User: An arginine stands on one of the strands at this site, with valines and a loop phenylalanine elsewhere on the same surface. The target is a PilZ domain-containing protein from Acidobacteriota, and the binder is a 64-residue minibinder.

Target: MTKSRSQLDTSSKQGRQRRRFTRHRTDLPLTVTVLRQDGYVRLQGRCHEVAEAGLGGVISTALVSGEVVSLEFSIPDVSRPLVLRAVVRHRASFVHGFEFIGLSPEQRECILTFARPLPLVP

Starting binder: SKYEFFKSIDTKDDPDIRIIVEVVIRLYEKKGGYKGFTPEDKEFFDAVFDYLKKVKEEREKKKQ

Modelled complex:
């Protein structure tokens, strides 16, 4: 079962999807704002996992994959909370994966600096 | 108590339920119980309890 289509339509070096980002264990309050039929709804949850490109969170209401949401959380020793946009990438029950979109360089550095000393998720 | 309920949940075959249970148990222990909860902590903790209670009820229905 060796390479059946390794060089055909996918010969582009950009054909690799994405690198897996290192995930770090964390535990922070998380607020999710999402648009619903009757306006914006704020949902409470907890962030249990963070990476350069996204985070994992338990939210008390199931979100839909593909939704764009606003994420808000506070990093210790940072006075202003981070407010980020993200896409719901996956959901199983109340466990959600979020992929950040439109991260500013400053927000990215803030997340990386926060995550670096935290325990790794296998 | 809701804390004891969470500790009793069987998570063997459901890694997502395990994450949920771990998150709420960690919250409770980190805060030193309900008296350490903010209103937001209590709202979240109680909502997860209501959810897992429904999950357990559904599991018991399927055993019938």
């Amino acid at each position: 079962m060796t390479k059946s289509r390794s060089q055909l339509d996918t010969s582009s070096k950009q054909g690799r999807q994405r690198r897996r980002f290192t995930r770090h264990r964390t535990d922070l309050p998380l607020t999710v704002t999402v648009l619903r039929q009757d306006g914006y709804v704020r949902l409470q949850g907890r962030c249990h996992e963070v990476a350069e490109a996204g985070l994992g969170g338990v939210i008390s209401t199931a979100l839909v994959s593909g939704e764009v949401v606003s994420l808000e959380f506070s990093i210790p020793d940072v006075s202003r909370p981070l407010v980020l946009r993200a896409v719901v990438r996956h959901r199983a029950s109340f466990v959600h994966g979020f992929e950040f979109i439109g991260l500013s360089p400053e927000q990215r550095e803030c997340i990386l600096t926060f995550a670096r000393p935290l325990p790794l998720v296998p | 108590s809701k804390y004891e309920f969470f500790k009793s949940i069987d998570t063997k075959d459901d890694p997502d339920i395990r994450i949920i249970v771990e998150v709420v148990i960690r919250l409770y222990e980190k805060k030193g119980g309900y008296k350490g909860f903010t209103p937001e902590d209590k709202e979240f903790f109680d909502a997860v309890f209501d959810y897992l209670k429904k999950v357990k009820e559904e599991r018991e229905k399927k055993k019938q």

Expert: Every structure here, and every gain, loss or tie, is a computational estimate rather than a measurement. The starting binder has no reliably predicted placement on the target. Each candidate is compared with the template, meaning the best design so far.

User: Would you expect E43Q, in binder helix 3, to destabilise the complex?

Expert: No, the complex is predicted to be stabilised, and this becomes the template. The binder now adopts a credible pose, with Q43 just grazing target Q44. Removing a negative charge may help, but so faint a contact explains little.

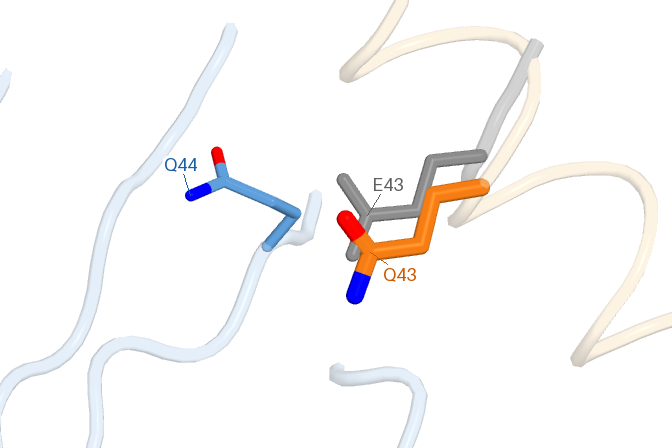
E43Q beside target Q44, with the old side chain gray, the new one orange and target residues blue. These views use one predicted model apiece and draw its polar contacts as dashes; some don't hold up in repeat predictions, and the text doesn't count them.

User: Does I19L, in helix 2, cost us any binding?

Expert: No, it gains predicted binding and is kept. Both side chains rest against target H48 and V95. Leucine branches farther from the backbone, which may suit the helix or the local fit.

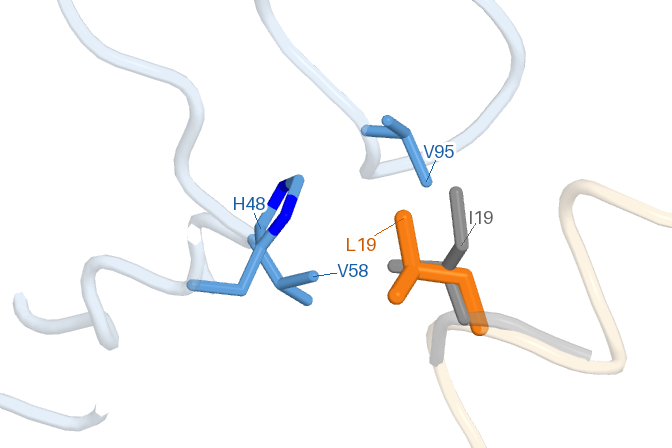
I19L with target H48, V58 and V95.

User: Claim: L27M, in helix 2, makes a better binder than the template. Agree or disagree?

Expert: Disagree; it is predicted to bind worse. Methionine lies against target R46 as leucine does, but binder K30 is now close to that arginine, putting two positive charges together. Leucine stays.

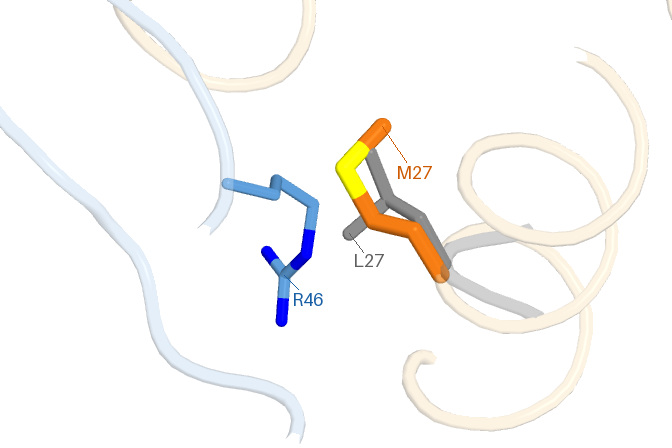
L27M with target R46.

User: How would you describe the impact of L27Y?

Expert: Strongly negative, by prediction. Leucine's packing on target R46 gives way to a binder with no dependable pose. The aromatic ring may be too bulky here.

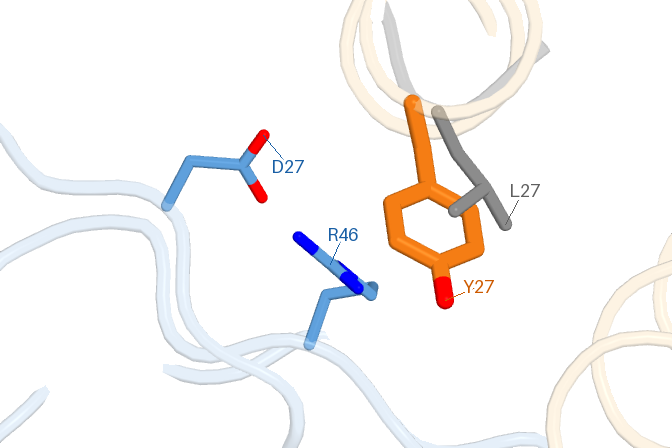
L27Y with target D27 and R46.

User: Compare I20T, in helix 2, with the template: which binds more tightly?

Expert: The template, in the model. Isoleucine touches target V58, F94 and V95, whereas threonine reaches only V58. Binder D16 picks up V95, but a smaller, more polar residue at 20 probably covers this hydrophobic patch less well.

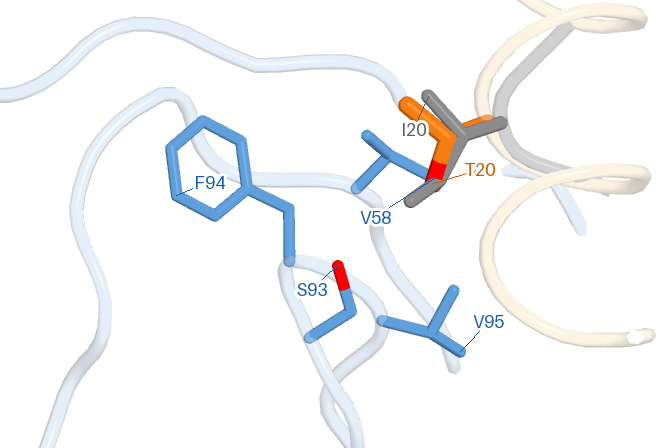
I20T with target V58, S93, F94 and V95.

User: Would you expect E40N, in helix 3, to destabilise the complex?

Expert: No, the prediction is a more stable complex, so N40 joins the template. Glutamate and asparagine both lie against target Q44, and the contacts leave the gain unexplained.

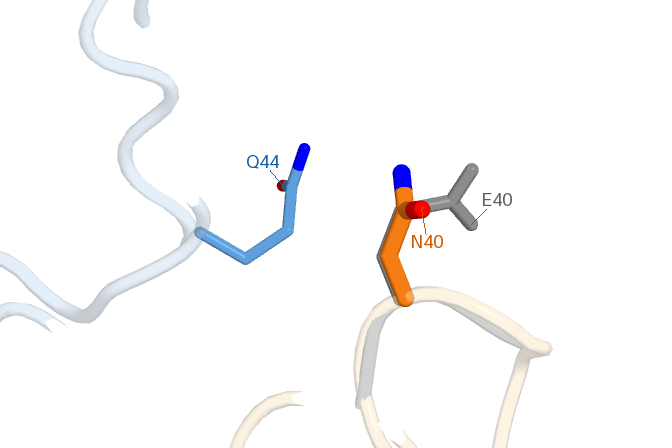
E40N with target Q44.

User: Does V48M, in helix 3, cost us anything?

Expert: No, computed binding improves and the change is carried forward. Valine only brushes target F94, while the longer methionine settles against F94 and S60, plausibly filling spare room. Binder N40 also gains a hydrogen bond to target Q44. In exchange, binder I20 loses target F94, V23 loses target V58, and Y51 loses its hydrogen bond to target S93.

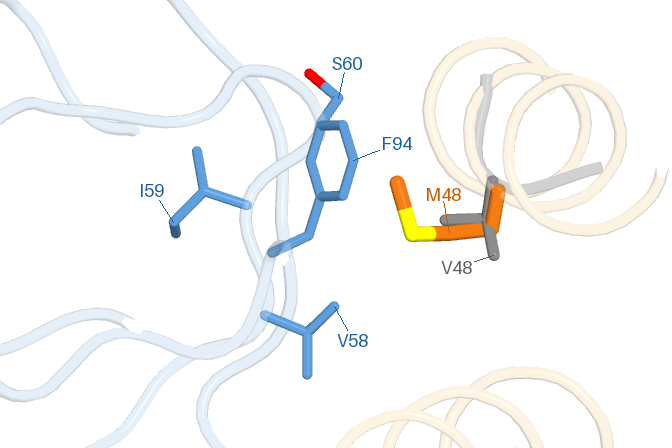
V48M with target V58, I59, S60 and F94.

User: Claim: F44D, in helix 3, improves on the template. Agree or disagree?

Expert: Disagree; predicted binding is far worse. The binder's phenylalanine spans target Q44, G45, R46 and V58, and with aspartate no trustworthy pose emerges. A small charged group presumably cannot replace that broad nonpolar face, even near an arginine.

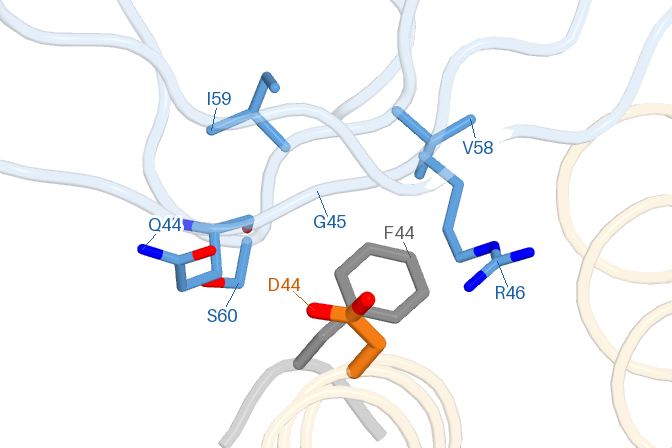
F44D with target Q44, G45, R46, V58, I59 and S60.

User: How would you describe the impact of K30W, in helix 2?

Expert: Very negative, according to the model. Lysine forms a salt bridge with target D27, despite sitting near the like-charged R46. Tryptophan loses that bridge and only skims R46, and the bridge from binder D41 to R46 also disappears. Binder R26 pairs with D27 instead, apparently without making up the loss.

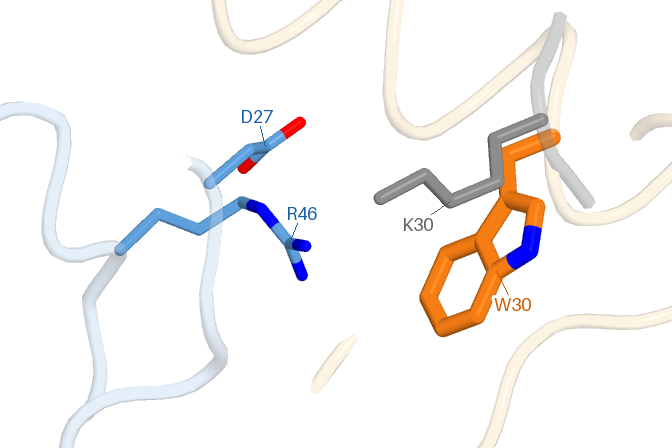
K30W with target D27 and R46.

User: Which binds more tightly, the I20K candidate or the template?

Expert: The template, by a wide predicted margin. Its isoleucine sits on target V58 and V95, while the lysine candidate cannot be placed with confidence. Burying a charge against valines is probably costly, in keeping with the threonine result.

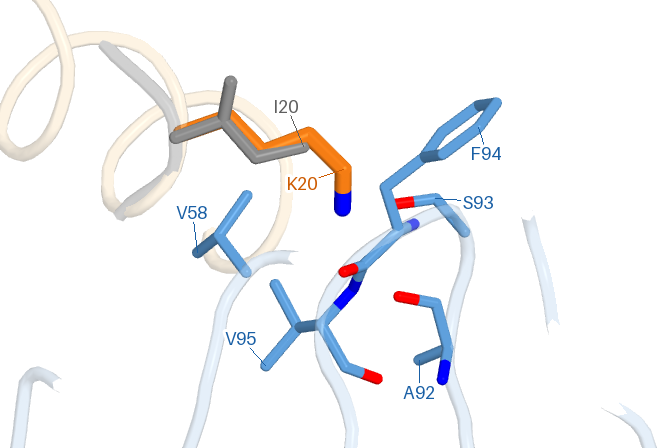
I20K laid onto the earlier design's pose, with target V58, A92, S93, F94 and V95.

User: Would you expect L27K to destabilise the complex?

Expert: Yes, it is predicted to be greatly destabilised, with no reliable pose. Leucine offers target R46 a neutral surface, whereas lysine would bring a like charge. Taken together, the changes here suggest a preference for a compact hydrophobic side chain.

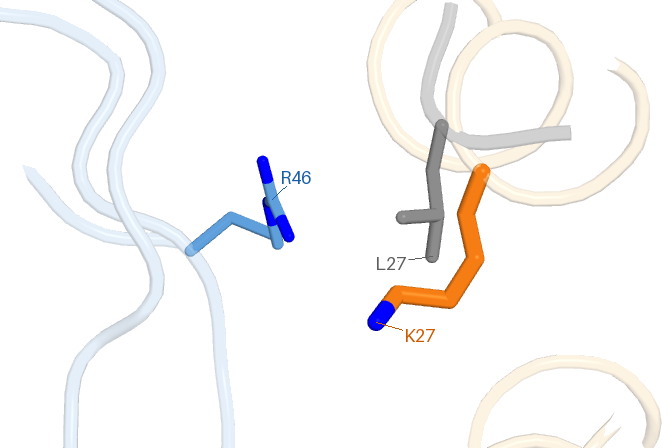
L27K with target R46.

User: Does F44Y cost us any binding?

Expert: Yes, a great deal of predicted binding is lost, and the pose becomes uncertain. Tyrosine adds only a hydroxyl to the ring that covers target Q44, G45, R46 and V58. As with aspartate, a polar group seems unwelcome, and space may also be tight.

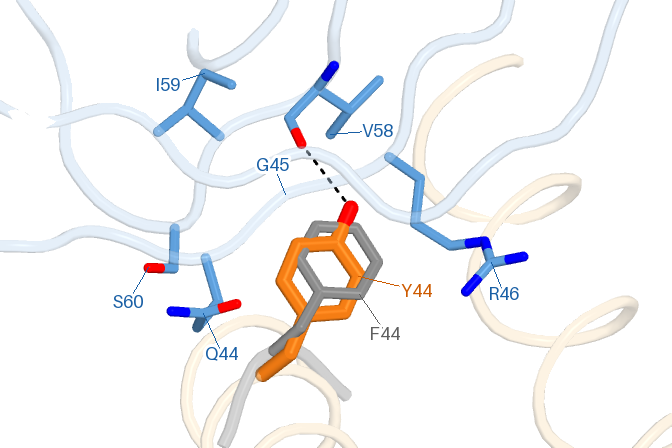
F44Y with target Q44, G45, R46, V58, I59 and S60.

User: Claim: the reversion N40E binds better than the template. Agree or disagree?

Expert: Disagree; it is predicted to be about equal, so N40 stays. Glutamate keeps the packing on target Q44 but drops the hydrogen bond. Asparagine's earlier advantage does not recur now that M48 is present, so it may depend on context.

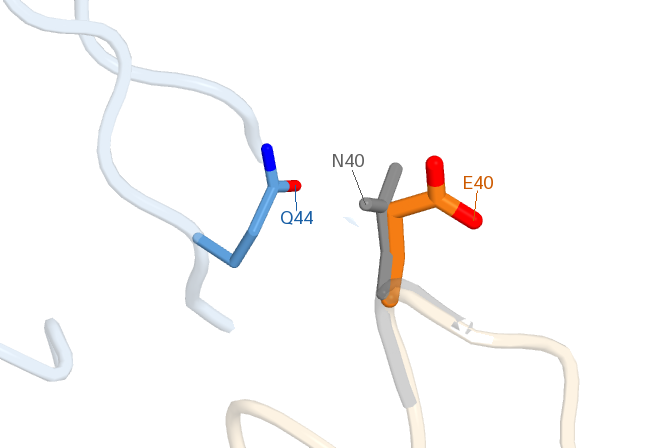
N40E with target Q44.

User: How would you describe the impact of K30H?

Expert: Negative, most likely, in the computed complex. Lysine's salt bridge to target D27 shrinks to a glancing touch from histidine. As with tryptophan, losing that bridge seems to outweigh any relief from repulsion by target R46.

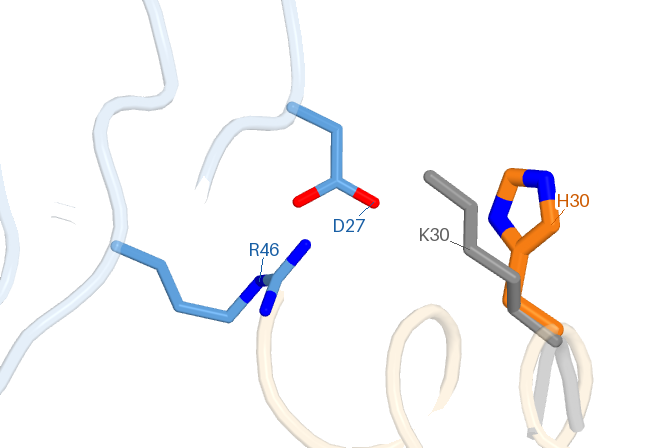
K30H with target D27 and R46.

User: Compare N40Q with the template: which binds more tightly?

Expert: Neither; they look equivalent in the prediction, and the template stands. Glutamine also leans on target Q44 without asparagine's hydrogen bond, again suggesting that this bond contributes little.

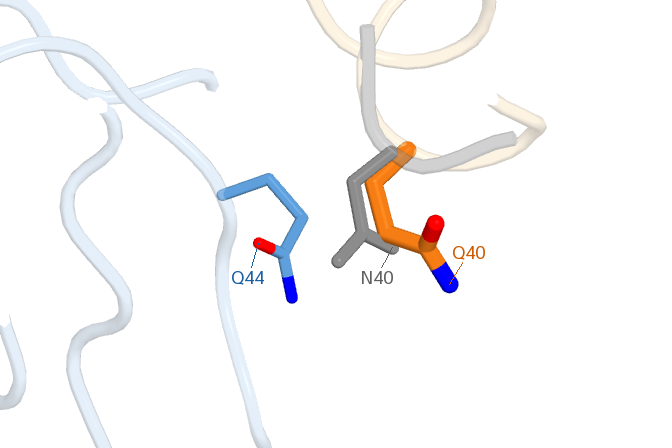
N40Q with target Q44.

User: Would you expect Y51N, in helix 3, to destabilise the complex?

Expert: No, modelled stability rises, and the change is adopted. Tyrosine packs against target S93 and F94, while asparagine keeps F94 and hydrogen bonds to the backbone of target S60. Binder I20 regains target F94, V23 regains target V58, and Q43 packs against target Q44, though N40 loses its hydrogen bond. The smaller side chain may let both helices seat better.

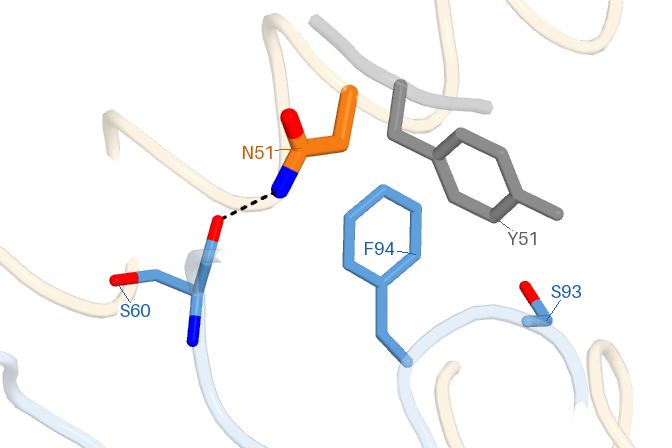
Y51N with target S60, S93 and F94.

User: Does A47L, in helix 3, cost us anything?

Expert: No cost; predicted binding holds, but without a gain, so alanine stays. Leucine turns a marginal touch on target S60 into real packing. Extra hydrophobic bulk against a small polar residue seems to add little.

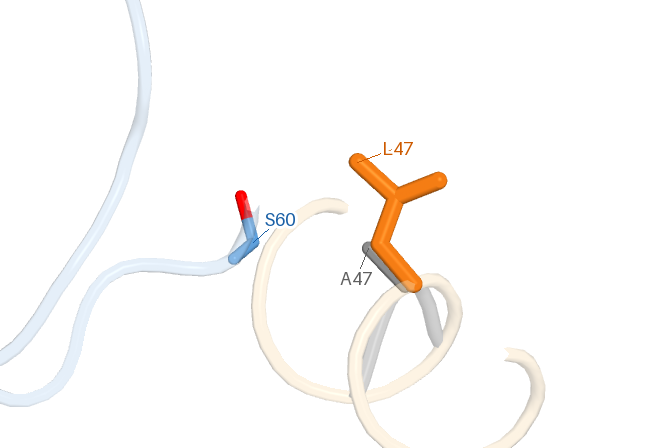
A47L with target S60.

User: Which design comes out best overall?

Expert: The one carrying I19L/E40N/E43Q/V48M/Y51N. It is predicted to bind far better than the start, with a confidently modelled interface.

Final binder: SKYEFFKSIDTKDDPDIRLIVEVVIRLYEKKGGYKGFTPNDKQFFDAMFDNLKKVKEEREKKKQ

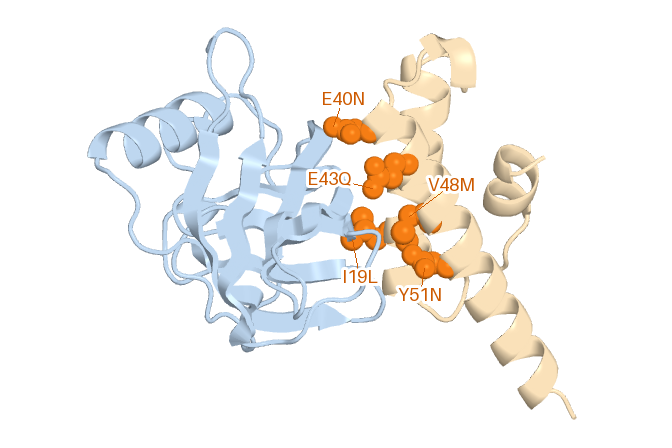
The whole final complex, with the target pale blue, the binder pale orange and side chains that differ from the start as orange spheres.

User: What does this target want from a binder?

Expert: The predictions favor a hydrophobic centre supplied by helices 2 and 3. Binder F44 lies across target Q44, G45, R46 and V58, and I20 covers target V58, F94 and V95. Around them, the model prefers leucine at 19 against target H48 and V95, leucine at 27 against target R46, and methionine at 48 reaching target S60 and F94.

Polar contacts complete the site. Binder K30 pairs with target D27, binder D41 pairs with target R46, and a small amide at 51 meets the backbone of target S60. Glutamine is favored over glutamate at 43, while 40 and 47 tolerate the alternatives tried.

The predictions argue against polar or charged side chains at binder positions 20 and 44, even tyrosine at 44. They also disfavor longer, bulkier or positive residues at 27, and giving up the positive charge at 30.